# Fitting a minibinder to the antidote protein HigA

A glutamate on one of the target's helices sits where two helices of the starting binder converge. It takes a salt bridge from one and a hydrogen bond from the other, right beside a patch of hydrophobic side chains. The target is a HigA family addiction module antidote protein from Alphaproteobacteria, possibly a single domain of it, and the binder is a 91-residue miniprotein.

Target sequence: MTRITTHPGEILKEEFLVPMELSARQLALAIDIPANRITEILRGRRSVTADTALRLARYFNTSAEFWMNLQVAHDLSKAAAESKKELKRIKPAV

Starting binder: NELAELLEEMEKALDNEDYDKLHETIQELQQAVQQQLQQTQDPQQQAILQLIQNFVDLMDRIYQRGRPKGKPRKHFRFFIFAAKELVKQLQ

This is the structural model for those sequences.
Amino acid sequence: MTRITTHPGEILKEEFLVPMELSARQLALAIDIPANRITEILRGRRSVTADTALRLARYFNTSAEFWMNLQVAHDLSKAAAESKKELKRIKPAV
Amino acid sequence: NELAELLEEMEKALDNEDYDKLHETIQELQQAVQQQLQQTQDPQQQAILQLIQNFVDLMDRIYQRGRPKGKPRKHFRFFIFAAKELVKQLQ
């Protein structure tokens, strides 16, 4: 069974902000996003959008696709885990 | 496939807590990805390799902070999984 993959907010917090000693407020100011949006992302309560991914990519020197792929993987793994039985009832067209 | 084999070696090293081997596979992966980027002219293949490079560079940053344990180990394993999935998209 596929496990729910890590939310990109946890990666942002644990692998970027904490090691760099950056606060959510400092990040928010640096990329011009409201601080509460950053904190909600860090808590796993808000998705990383394409706009946020582009801003994070610019600031942290990653691709934007890096953040989007993390978000997509999390969303799909969570949805698959939550809807496993219902998805099995959908018959493939081909 | 060289990248797939290195990722398998890396995962095995992580599982066995063989941190010298883990470091070696990180370095070999970084070099192999960079070499393939230089050899690939297809923009779609280049984009996939760049994503793999982002994950391997992050693995290296985790390793440089110390041997991956706890949450860093969980994240490292997720990056291996993500990189393996991307390698499947290479031609």

All structures and outcomes here come from computer prediction, so real binding may differ.

That glutamate is the target's E15. The binder's third helix runs from the target's S63, E65 and F66 toward F16, E15 and P19, while its fourth helix meets the target's E10, I11, E14, E15 and L70. Each variant is built on the baseline, meaning the best design so far, and compared with it.

## K71Y

Is the K71Y version a better binder than the baseline? No, it is predicted to be much poorer.

The binder's K71, on helix 4, lies against the target's E14 and forms a salt bridge with it. Tyrosine swaps that flexible, positive side chain for a neutral ring, and the variant has no reliable placement on the target. Losing the charge pair is a likely cause.

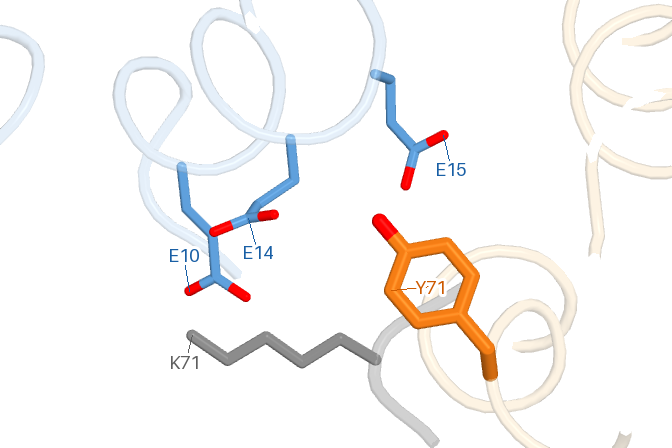
K71Y overlaid on the baseline pose near target E10, E14 and E15, with the old side chain gray, the new one orange and target residues blue. Only one of the repeated predictions is pictured each time, with dashes for its possible hydrogen bonds; a bond that most other predictions lack is treated as absent in the text.

## H75R/F79W

What does H75R/F79W do to binding? It sharply weakens predicted binding.

The binder's H75 hydrogen bonds to the target's E10 and E15 and nestles against I11 and E14. Binder F79 also touches target I11. Arginine might seem a natural partner for glutamates, but both replacements are larger and may crowd the site. The modelled pose becomes uncertain, and either change could be responsible.

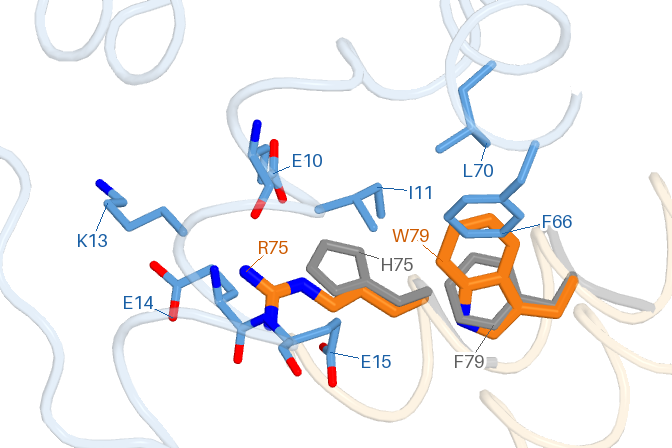
H75R/F79W on the baseline pose, among target residues including E10, I11, E14 and E15.

## L51D/L58P

Does L51D/L58P weaken or strengthen binding? It weakens it greatly in the prediction.

Both leucines belong to the binder's helix 3, where L51 touches target E65 and F66, and L58 touches target F16 and F66. Aspartate brings a negative charge toward a glutamate, while proline tends to break helices. Either could explain why no dependable pose emerges.

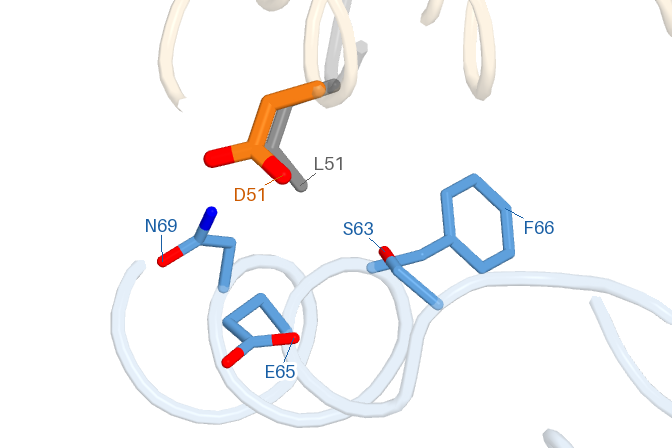
L51D on the baseline pose beside target S63, E65, F66 and N69.

## F55W/R61W/P72Y

Does F55W/R61W/P72Y make a better binder? No, a far poorer one is expected.

Binder F55 rests on the target's F66 and L70. Binder R61 hydrogen bonds to the backbone of target E15 and leans on F16, while binder P72 only grazes that glutamate. These larger rings may be more than the interface can hold, though the resulting pose is too uncertain to show a clash.

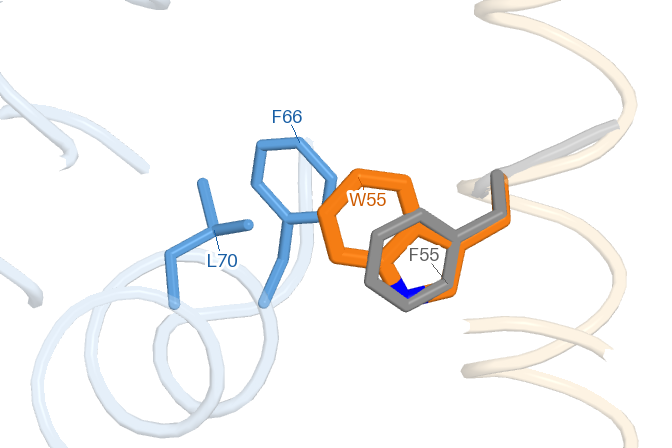
F55W on the baseline pose next to target F66 and L70.

## E85K

How does E85K affect binding? Predicted binding holds steady, and the baseline stays.

Position 85 on the binder's helix 4 has no lasting contact with the target as either glutamate or lysine, which probably explains why reversing its charge matters so little. Elsewhere, binder N54 picks up a contact with target T62, to no clear benefit.

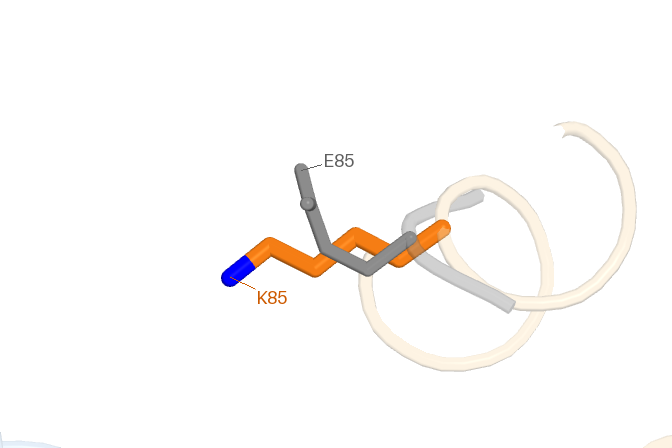
E85K, with no target residue close enough to be drawn.

## I62F/F78I

Is binding weaker or stronger with I62F/F78I? It is predicted to be much weaker.

Binder I62 sits against target E15, and binder F78 covers target T5 and L70. The pair of changes moves bulk from one site to the other, and the variant lacks a convincing pose. Both positions stay hydrophobic, suggesting that shape matters at one or both.

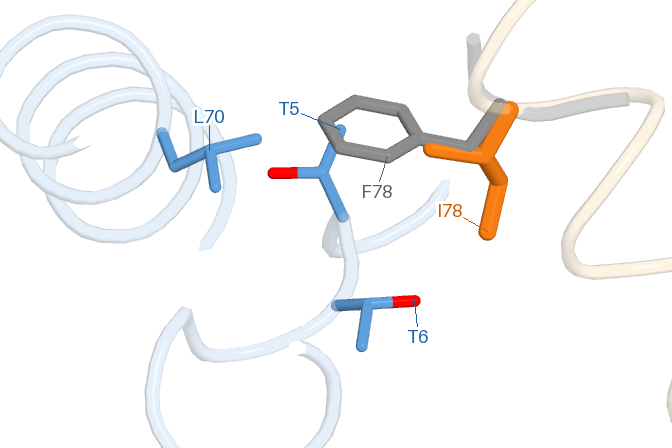
I62F/F78I at position 78, shown on the baseline pose with target T5, T6 and L70.

## L58Y

Does L58Y improve on the baseline? No, its computed binding is far poorer.

The binder's L58 fits against the target's F16 and F66. Tyrosine could in principle stack with those rings, but it is longer, stiffer and tipped with a hydroxyl. With this change alone the placement becomes unreliable, so the spot seems to suit a compact, nonpolar side chain.

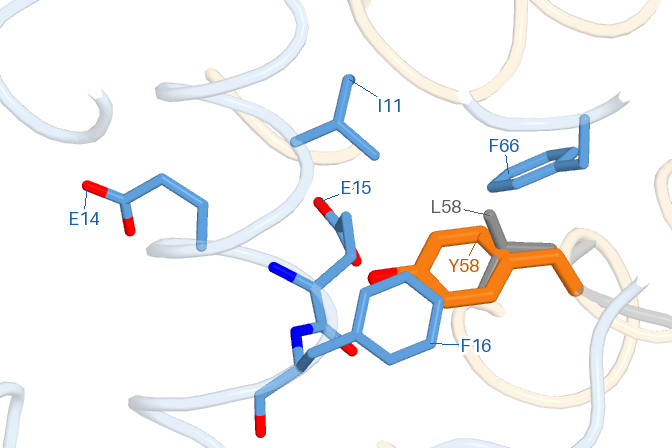
L58Y on the baseline pose, with target I11, E14, E15, F16 and F66.

## L51K/K71L

What happens to binding with L51K/K71L? It falls steeply in the prediction.

Lysine at binder position 51 might pair with target E65, but no trustworthy pose supports that idea. Meanwhile, leucine at binder position 71 cannot keep the salt bridge to target E14. That loss echoes K71Y, although the two changes cannot be separated here.

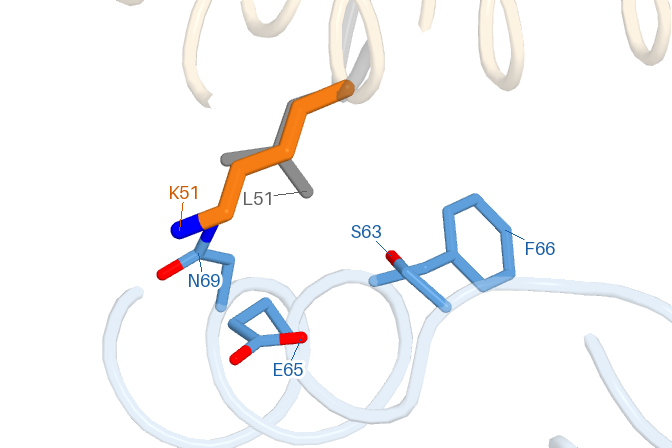
L51K on the baseline pose near target S63, E65, F66 and N69.

## F55H/R65F/H75F

Does F55H/R65F/H75F loosen or tighten binding? It is expected to loosen it a great deal.

Phenylalanines can supply neither binder R65's salt bridge to target E15 nor binder H75's hydrogen bonds to target E10 and E15. Histidine at binder position 55 also puts a polar ring by the target's hydrophobic F66 and L70. The chemistry looks mismatched at each site, and the pose is left unresolved.

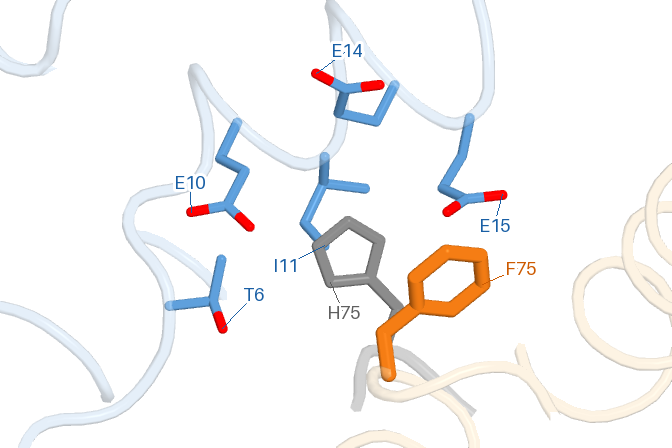
H75F on the baseline pose, facing target T6, E10, I11, E14 and E15.

## L51M/P72V/K74Y

Is L51M/P72V/K74Y a better binder? No, it is predicted to be much worse.

The binder's K74 forms a salt bridge with target E10, which tyrosine cannot replace. Methionine lengthens the binder side chain near target E65 and F66, and replacing P72 may alter the backbone early in helix 4. With no firm pose, the lost charge is only one suspect.

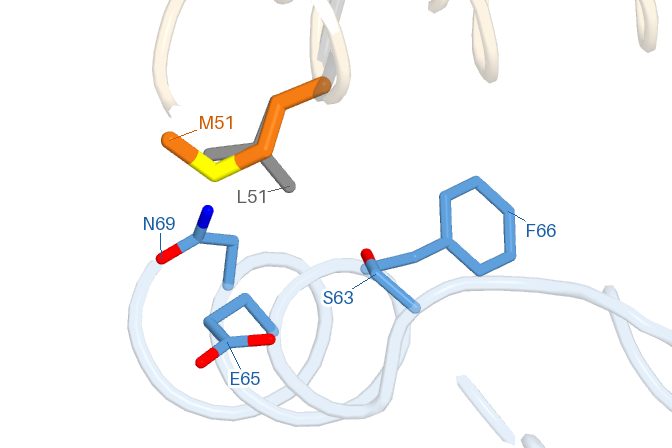
L51M on the baseline pose alongside target S63, E65, F66 and N69.

## R65K

What does R65K do to binding? It weakens modelled binding severely.

Binder R65 forms a salt bridge with target E15 and lies against P19. Lysine keeps the positive charge, yet the variant cannot be placed with confidence. Arginine's longer reach and flat guanidinium group, which can donate hydrogen bonds to both oxygens of a carboxylate, probably matter beyond the charge itself.

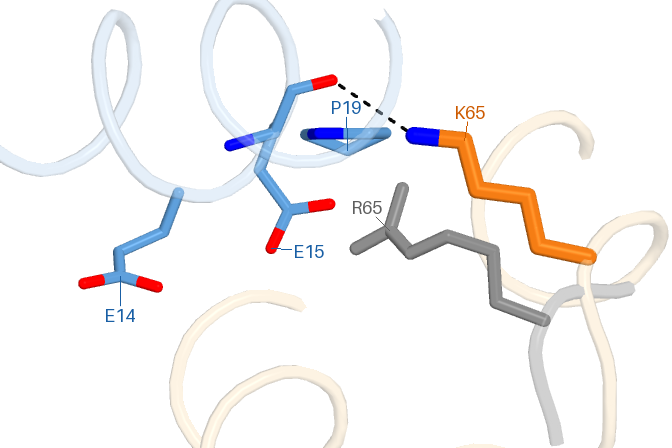
R65K with target E14, E15 and P19.

## F55W/K71E/F78R

Does F55W/K71E/F78R weaken or strengthen binding? The prediction is a large weakening.

Glutamate at binder position 71 would repel its former partner, target E14. Arginine at binder position 78 brings charge toward target L70, and tryptophan enlarges the binder's ring beside target F66. Any of these could account for the lack of a credible pose.

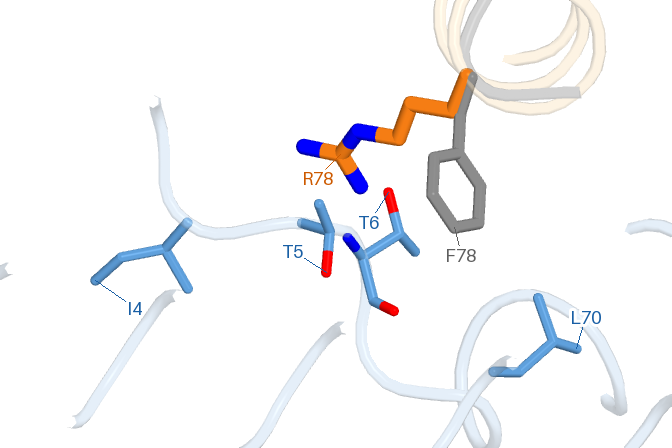
F78R on the baseline pose near target I4, T5, T6 and L70.

## R65A/H75D

Does R65A/H75D outdo the baseline? No, it is expected to bind far more poorly.

Alanine removes the binder's salt bridge to target E15. Aspartate replaces the binder's hydrogen-bonding histidine with a negative charge amid target E10, E14 and E15. The pose is again uncertain, plausibly because this acidic patch loses partners and gains a like charge.

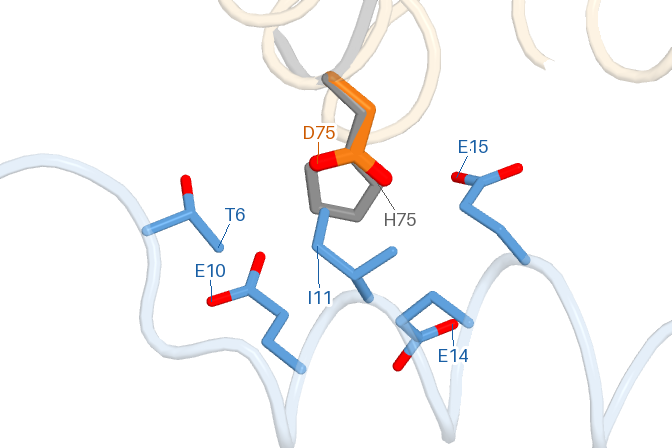
H75D on the baseline pose among target T6, E10, I11, E14 and E15.

## L51H/N54I/P72N

How does binding respond to L51H/N54I/P72N? It is predicted to weaken.

Binder N54 hydrogen bonds to S63 in a target loop and touches F66. Isoleucine's side chain cannot make that bond. The binder also gains a polar ring at position 51 and loses its proline at 72, and without a secure pose the cost cannot be assigned to one change.

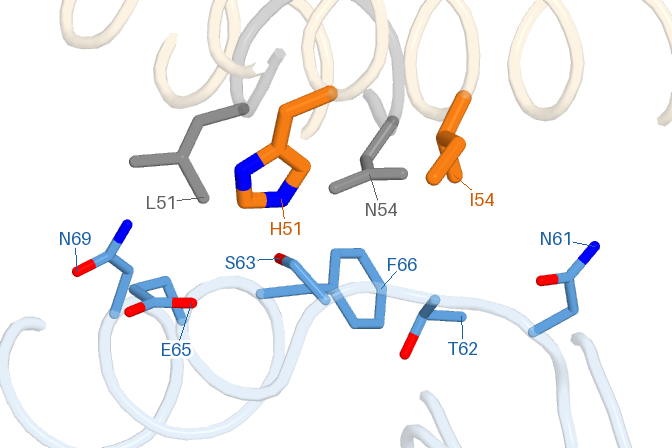
L51H/N54I with target residues including T62, S63, E65 and F66.

## L58K

Is binding weaker or stronger with L58K? Weaker, according to the prediction.

Lysine puts a charge where the binder's leucine meets target F16 and F66, and no clear pose results. The drop is smaller than with tyrosine, perhaps because a flexible chain is easier to accommodate. Both results suggest a preference for leucine's size and nonpolar surface.

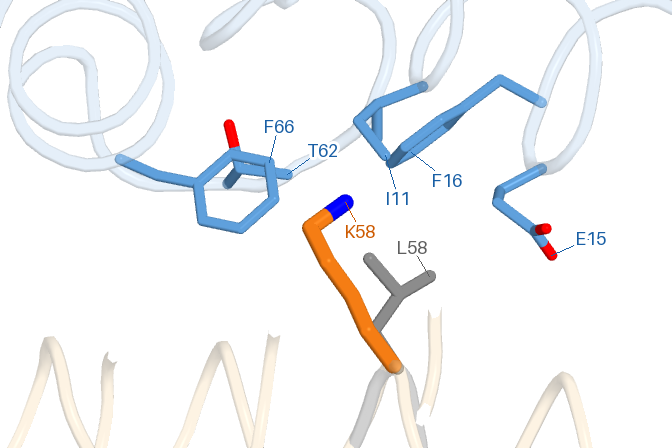
L58K on the baseline pose with target I11, E15, F16, T62 and F66.

## L51V

Is the L51V version a better binder? Yes, it is predicted to be far better, and it becomes the baseline.

Valine keeps leucine's contacts with target E65 and F66 and adds N69. Nearby, binder N54 gains a contact with target T62 and a hydrogen bond to the backbone of S63, while binder R61 loses its bond to the backbone of target E15.

The shorter side chain may let helix 3 settle closer to the target's loop. The earlier replacements at position 51 were all polar or longer, but each came with other changes, so only valine's effect is isolated.

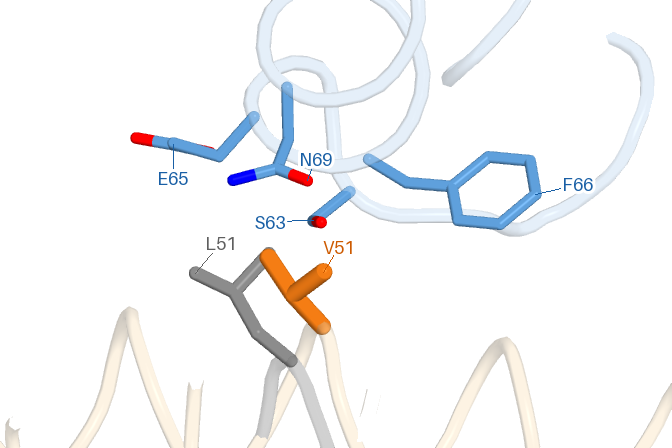
L51V beside target S63, E65, F66 and N69.

## A47Q/N54E

What does A47Q/N54E do to binding? It strengthens predicted binding, and both changes join L51V in the baseline.

Binder Q47 reaches target E65, where alanine had no lasting contact. Binder E54 keeps the hydrogen bonds to the side chain and backbone of target S63, as expected of a good acceptor, and now lies against S63 and F66 instead of T62 and F66.

Binder R61 regains its backbone bond to target E15, and binder R77 and F78 reach target T2 and I4, respectively. Binder V51 loses touch with target F66 and N69, as does binder L58 with target F16. The gain may come from either change or from this wider shift.

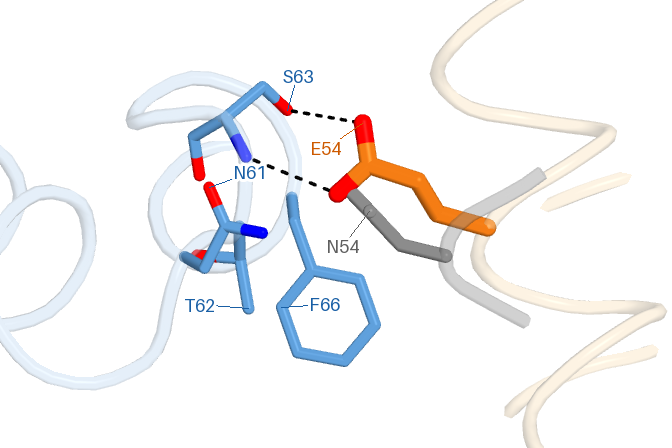
N54E with target N61, T62, S63 and F66.

## R77Y/A82V/E85Q

Does R77Y/A82V/E85Q weaken or strengthen binding? It strengthens it in the prediction, and all three changes are kept.

Binder A82 only brushes target N69, L70 and A73, whereas the larger valine sits firmly against N69. Binder Y77 gives up arginine's contact with target T2 and just skims I4, and binder Q85 still makes no lasting contact.

Elsewhere, binder L58 and R65 recover contact with target F16 and P19, respectively. Binder Q47 rests less closely on target E65, and the contacts of binder F78 with target A73 and binder L86 with target N69 disappear. Valine filling a gap is a plausible explanation, but no variant tests it alone.

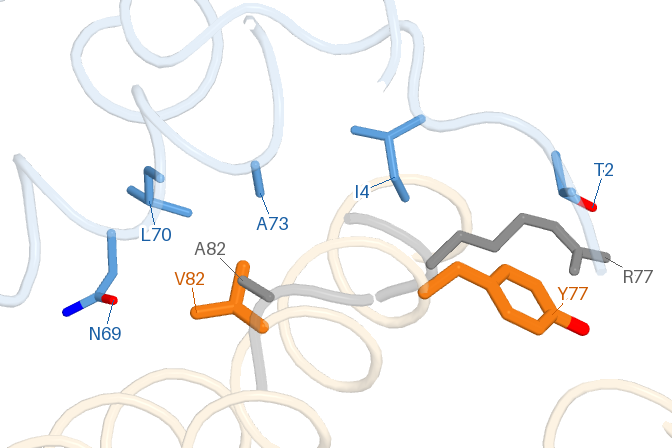
R77Y/A82V with target T2, I4, N69, L70 and A73.

## The final design

The best design overall carries A47Q/L51V/N54E/R77Y/A82V/E85Q. It has a confidently modelled interface and is predicted to bind far better than the starting binder.

Final binder: NELAELLEEMEKALDNEDYDKLHETIQELQQAVQQQLQQTQDPQQQQILQVIQEFVDLMDRIYQRGRPKGKPRKHFYFFIFVAKQLVKQLQ

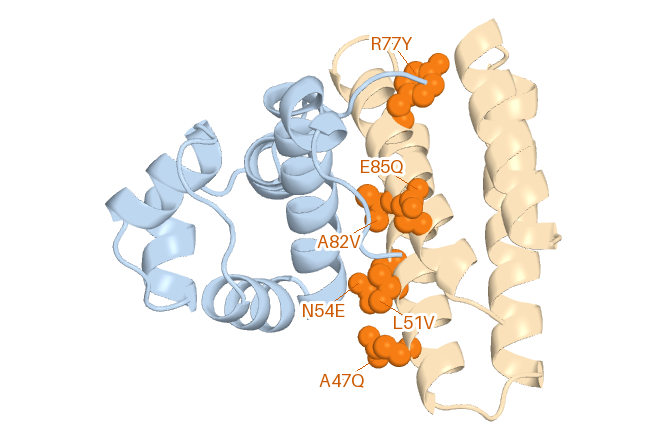
The whole final complex, with the target pale blue, the binder pale orange and side chains that differ from the start as orange spheres.

## What this target wants from a binder

At the target's acidic patch, the predictions favor positive charges and hydrogen-bond donors of the right shape. Binder R65 pairs with target E15, binder K71 with target E14 and binder K74 with target E10, while binder H75 bonds to target E10 and E15. Single changes support arginine at 65 and lysine at 71; the evidence for 74 and 75 comes from combined changes.

Beside that patch, they favor keeping the binder's hydrophobic core of contacts. L58 meets target F16 and F66, F55 meets target F66 and L70, and I62 rests against target E15. Binder F78 and F79 cover target I11 and L70, and binder F81 touches target I4 and A73.

The predicted gains lie around the edge of this core. The clearest is a small, branched valine at binder position 51. In combination with other changes, the predictions also favor a hydrogen-bond acceptor at 54 for target S63, valine at 82 against target N69, and glutamine at 47, which hydrogen bonds to target E65 in the final model. Binder position 85 appears tolerant.

The predictions argue against giving up the salt bridges, trading R65 for lysine, or putting a large ring or a charge at position 58. Variants that face the target's glutamates with acids, or put proline within helix 3, also fare poorly, though those changes are never tested alone.